User: The target is a ribosomal subunit interface protein from an unclassified Moritella, possibly just one domain of it: MKIQINTDKNISGQDELTQSVEDVLRSDLSRFSEQITRIEVHLSDENSSAKSGAADKRCLLEVRLAGERPIAINEHAETIWEAVTDASQQMVNLLETELAKHSKW

The starting minibinder is: NYINYGRRRMTVMEFMKEAAEMMEYLGLSAAKVEFREDDDYYYLIADAVDEDGEPVEVKVRYDKKEHPNVMLVVN

Where do they meet?

Advisor: The binder's fourth strand pairs with the target's strand at P70 to N74. Its first helix lies across the target's sheet near L60, and its third strand touches target W105. All structures and binding effects here are computed, not measured.

User: What does G27R+N69G+M71S do?

Advisor: It is predicted to be helpful and becomes the parent. Binder G69 hydrogen-bonds to target E75 through its backbone, while S71 gives up methionine's packing on target I73, Q90 and L94. R27 makes no steady contact. Smaller side chains may let the strand settle, though no edit is isolated.

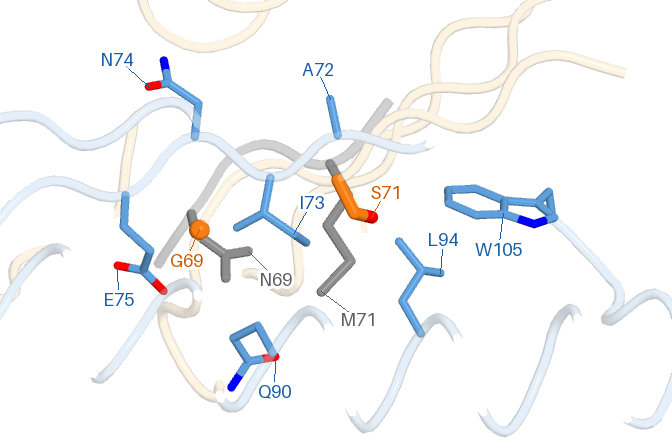
N69G and M71S near target I73, E75 and L94, with old side chains gray, new ones orange and target residues blue. Dashes in these pictures mark polar contacts in a single prediction; a bond that most other predictions lack is treated as absent in the text.

User: And G69N+S71M+V74I?

Advisor: A large predicted loss, with no reliable binding pose. It restores the larger residues at 69 and 71 and enlarges the valine touching target P70, so crowding along the strand is possible.

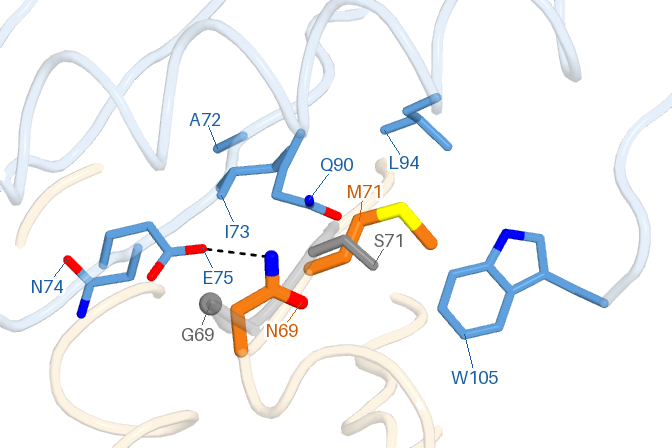
G69N and S71M near target I73, E75 and L94.

User: How about R8I+K59R+P68H?

Advisor: It is predicted to be harmless but no better, so the parent stays. Position 8 has no steady contact either way, R59 loses target W105, and H68 trades packing on target Q90 for a brush with E75. Those lost contacts seem dispensable.

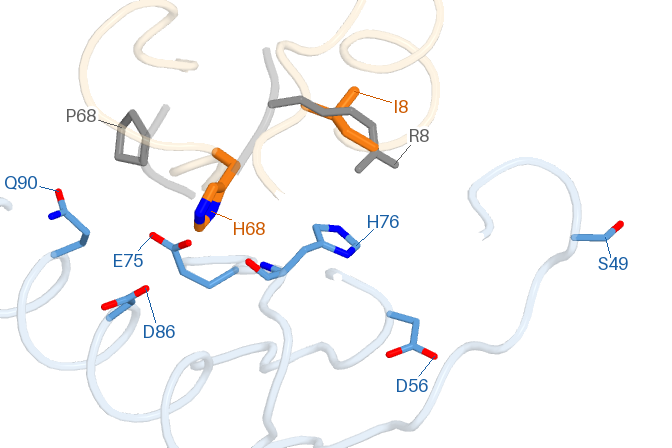
P68H and R8I with target E75, H76 and Q90.

User: K59W+G69R+L72I?

Advisor: This design is inferior by the score. Binder W59 adds target K104, R69 forms a salt bridge with target E75, and I72 keeps the strand pairing. The added contacts don't explain the loss; glycine's backbone freedom may matter more.

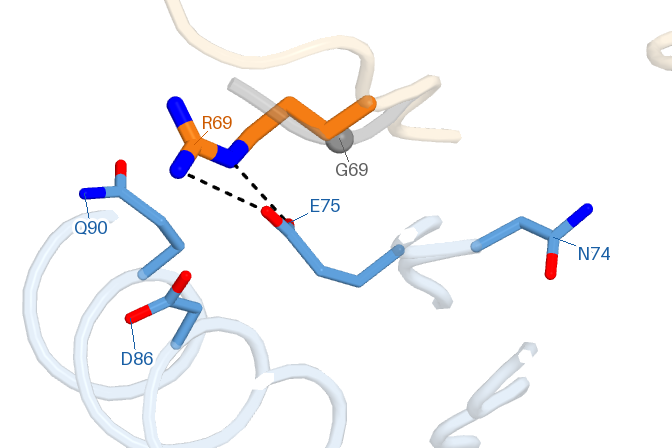
G69R beside target E75 and Q90.

User: What happens with V33Y+L72M+V74W?

Advisor: It brings a predicted gain and is the new parent. Valine at 74 touched only target P70; tryptophan gives up a backbone hydrogen bond there but spreads over E62, P70, I71 and A72. That broad ring is the likeliest cause, since M72 keeps the same pairing and Y33 has no steady contact.

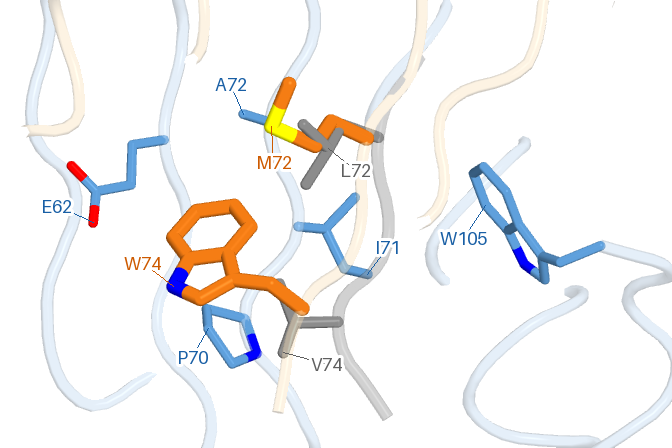
V74W and L72M with target E62, P70 and A72.

User: E18K+E21I+V60N?

Advisor: It is predicted to be very harmful, and no dependable pose emerges. Binder E18 hydrogen-bonded to target N74 and H76, and lysine cannot accept such bonds. Any relief from removing E21's charge near target E46 fails to compensate, and N60 may disturb the binder's fold.

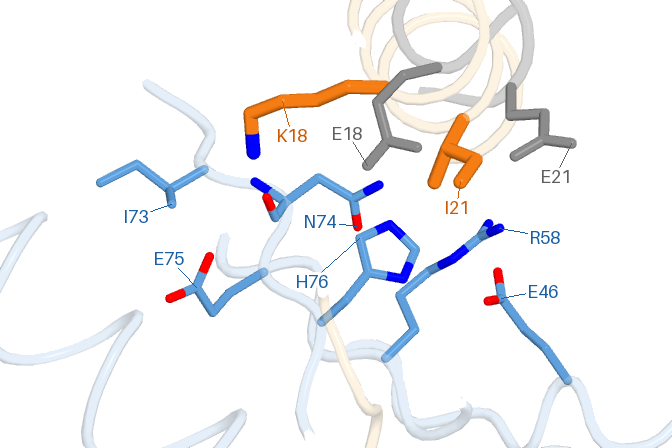
E18K and E21I, overlaid on the parent's pose, near target E46, N74 and H76.

User: What about M22E+P68R+V73M?

Advisor: It is far inferior by the score, and the binder shifts. M22 covered target L60, A72, I73 and N74; glutamate keeps only L60, and its charge probably suits this largely nonpolar patch poorly. M73 loses target I71 and W105, while R68 gains a salt bridge to target E75.

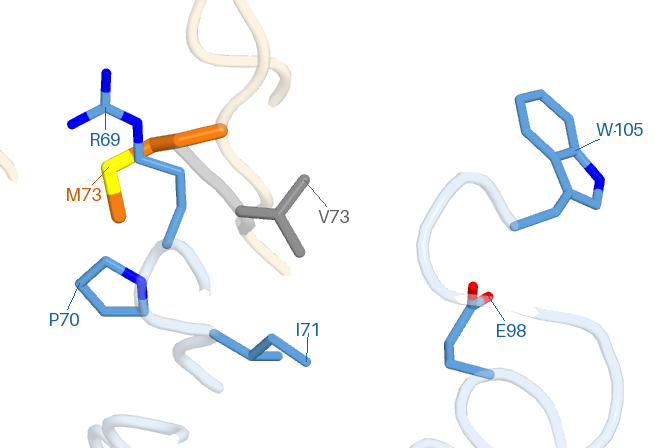
V73M among target R69, I71 and W105.

User: E18G+K59L+W74Q?

Advisor: The predicted loss is large, leaving the pose uncertain. The edits remove the hydrogen-bonding side chain at 18, the lysine on target W105 and the ring over target P70. Their shares cannot be separated.

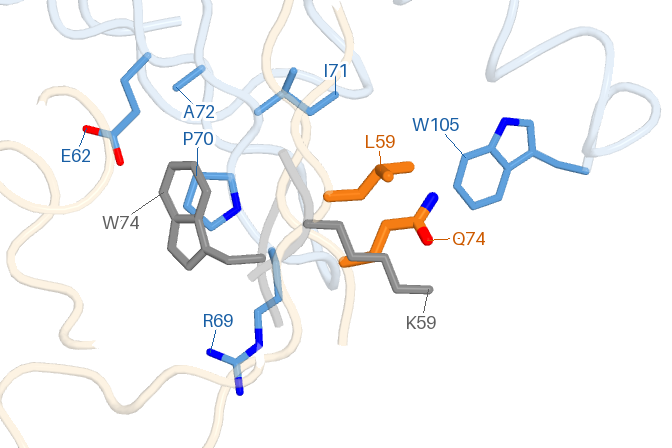
W74Q and K59L near target P70, A72 and W105.

User: And Y43L+R61V+P68T?

Advisor: It is predicted to be strongly harmful, and the pose moves. Binder R61 bonded to target K104's backbone and lay against W105; valine does neither, probably being too short. L43 still touches target W105, and T68 stays as peripheral as proline.

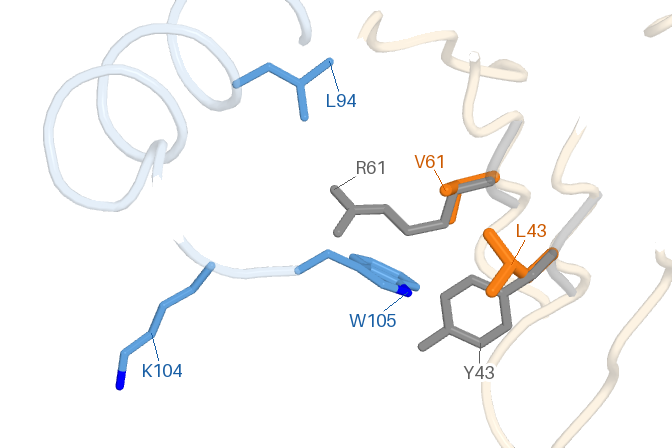
R61V and Y43L beside target K104 and W105.

User: How does L26H+H67T+W74K fare?

Advisor: Another large predicted loss, without a trustworthy pose. Polar residues replace both the leucine on target L60 and E62 and the tryptophan beside it, plausibly spoiling their packing. Binder H67 had only grazed the target.

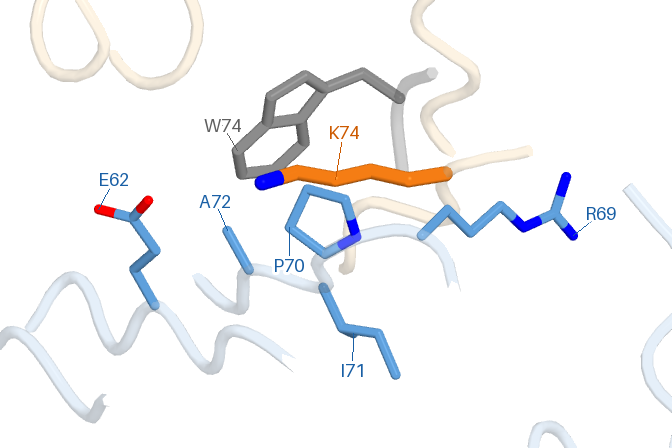
W74K, overlaid on the parent's pose, near target E62, P70 and A72.

User: L26V+S71E+V73T?

Advisor: It is level with the parent by the score and isn't kept. V26 loses target L60 and T73 loses target R69 and I71, but T73 hydrogen-bonds to target P70's backbone and E71 to target Q90. New polar bonds may offset lost packing.

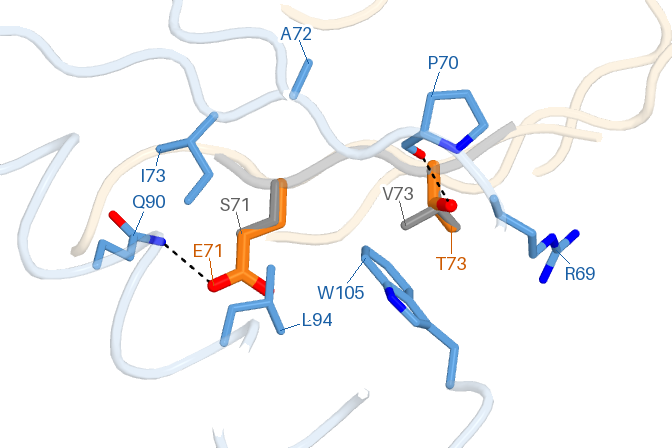
V73T and S71E with target P70, Q90 and W105.

User: What does R7Q+R61N+V70Y give?

Advisor: A steep predicted loss, and no credible pose. It removes the arginines holding target E75 and K104, at opposite ends of the site. Tyrosine may also crowd position 70, whose backbone pairs with target N74.

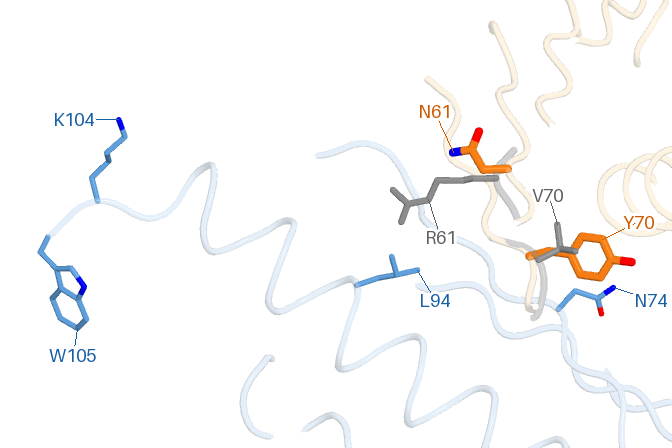
V70Y and R61N near target N74, K104 and W105.

User: L26F+G69M+W74I?

Advisor: This one is much inferior by the score. Binder I74 regains the backbone bond to target P70 but loses E62, I71 and A72, suggesting that coverage matters more. M69 swaps its bond to target E75 for packing on I73 and Q90, and F26 trades target L60 for A72.

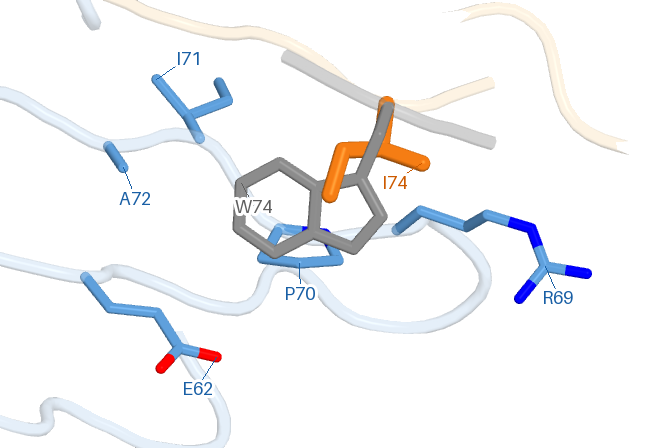
W74I beside target E62, P70 and A72.

User: And R7N+E18R+E21Q?

Advisor: It is predicted to be very harmful. Binder N7 loses target H76 and the salt bridge to E75, while R18 keeps target H76 but releases N74. Q21 removes a possible repulsion from target E46, evidently not enough to compensate.

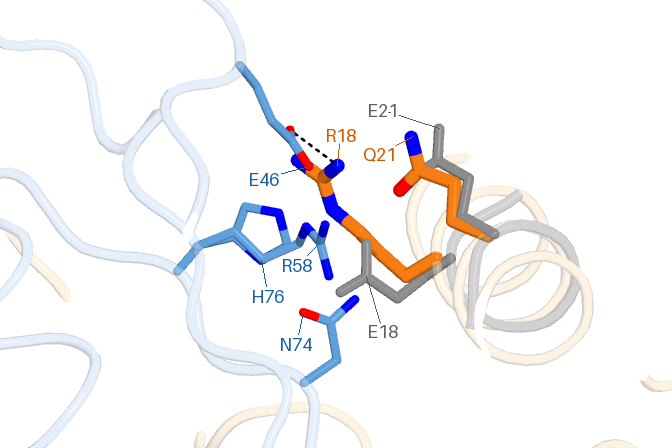
E18R and E21Q with target E46, N74 and H76.

User: E18V+V70S+S71W?

Advisor: The predicted loss is severe, with no convincing pose. Valine's side chain cannot hydrogen-bond to target N74 or H76, serine at 70 may weaken the pairing strand, and tryptophan may not fit serine's space at 71.

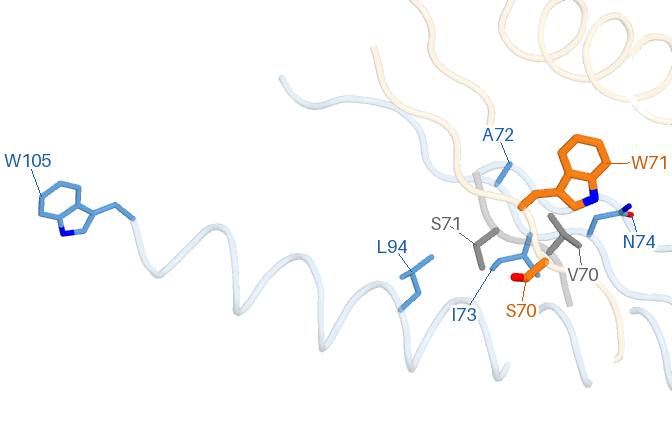
S71W and V70S near target I73, N74 and L94.

User: What about E18D+V60A+S71A?

Advisor: It is superior by the score and takes over as parent. Binder D18 keeps both hydrogen bonds to target N74 and H76 with a shorter, less flexible acid. A71 packs on target W105, which serine only grazed, while position 60 still hardly touches it. A snugger fit is plausible, but the credit is shared.

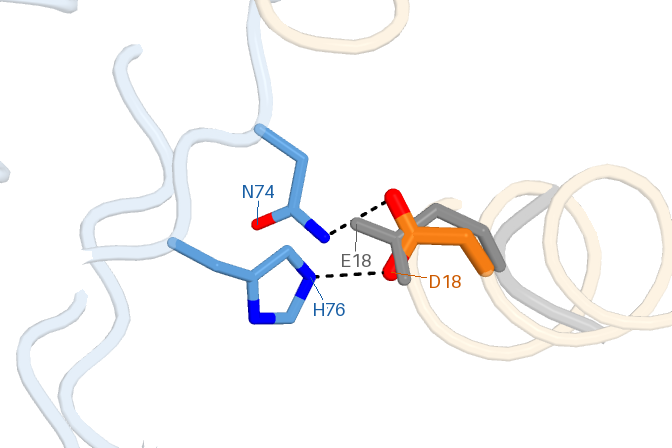
E18D with target N74 and H76.

User: D18L+E51V+R61A?

Advisor: A large predicted loss. Binder L18 touches target N74 and H76 without hydrogen bonds, V51 loses the salt bridge to target R64, and A61 keeps target W105 but not the bond to K104. Packing alone seems a poor substitute for these polar links.

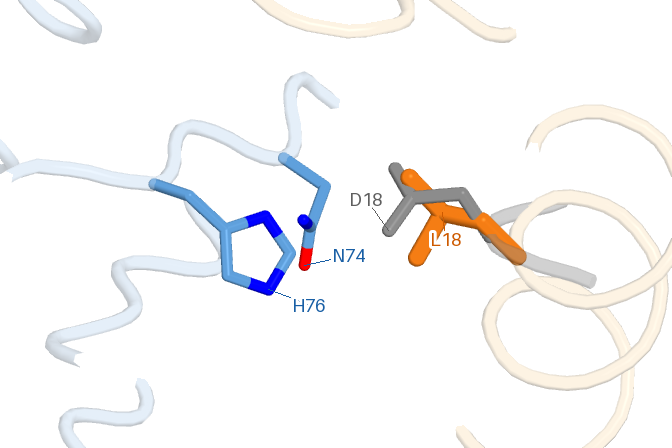
D18L with target N74 and H76.

User: R61L+G69V+A71R?

Advisor: It is predicted to be strongly harmful. Binder L61 loses the bond to target K104, V69 loses glycine's backbone bonds to target E75 and Q90, and R71 moves from target W105 to L94. Binder V73 also leaves W105, perhaps because the added bulk displaces the strand.

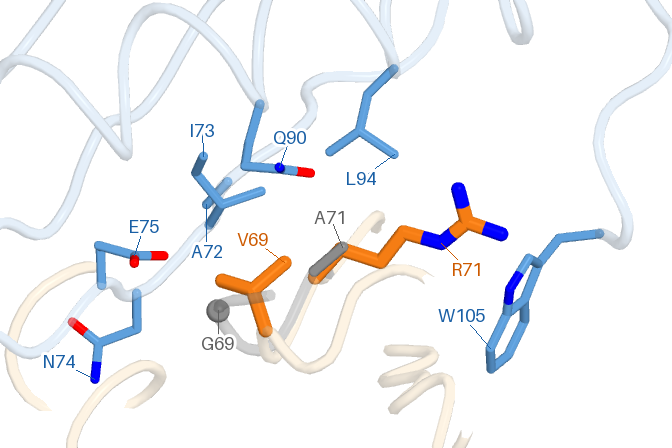
A71R and G69V near target E75, L94 and W105.

User: Which design comes out best?

Advisor: The one carrying E18D+G27R+V33Y+V60A+N69G+M71A+L72M+V74W, far superior to the start by the score, with a confidently predicted interface: NYINYGRRRMTVMEFMKDAAEMMEYLRLSAAKYEFREDDDYYYLIADAVDEDGEPVEVKARYDKKEHPGVAMVWN

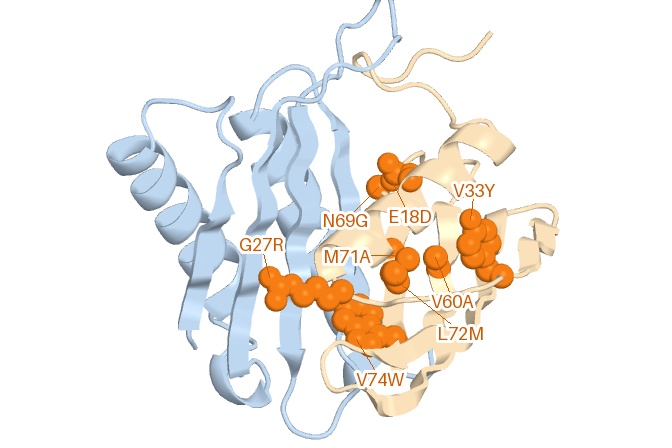
The final complex, with target pale blue, binder pale orange and side chains that differ from the start as orange spheres.

User: So what does this target want from a binder?

Advisor: The predictions favor a strand whose backbone at binder positions 70 and 72 pairs with target N74 and A72, with glycine at 69, a small residue at 71 and tryptophan at 74 covering target E62, P70 and A72. On the helix, they favor an acid at 18 for target N74 and H76, and nonpolar residues at 22 and 26 over target L60. Arginines at 7 and 61 hold target E75 and K104 at either end.

They disfavor losing the acid at 18, the ring at 74 or either arginine, putting charge at 22, and adding bulk at 69. Position 71 accommodates glutamate in one design, but designs with tryptophan or arginine there fare poorly. Because the edits come in groups, each preference is an inference.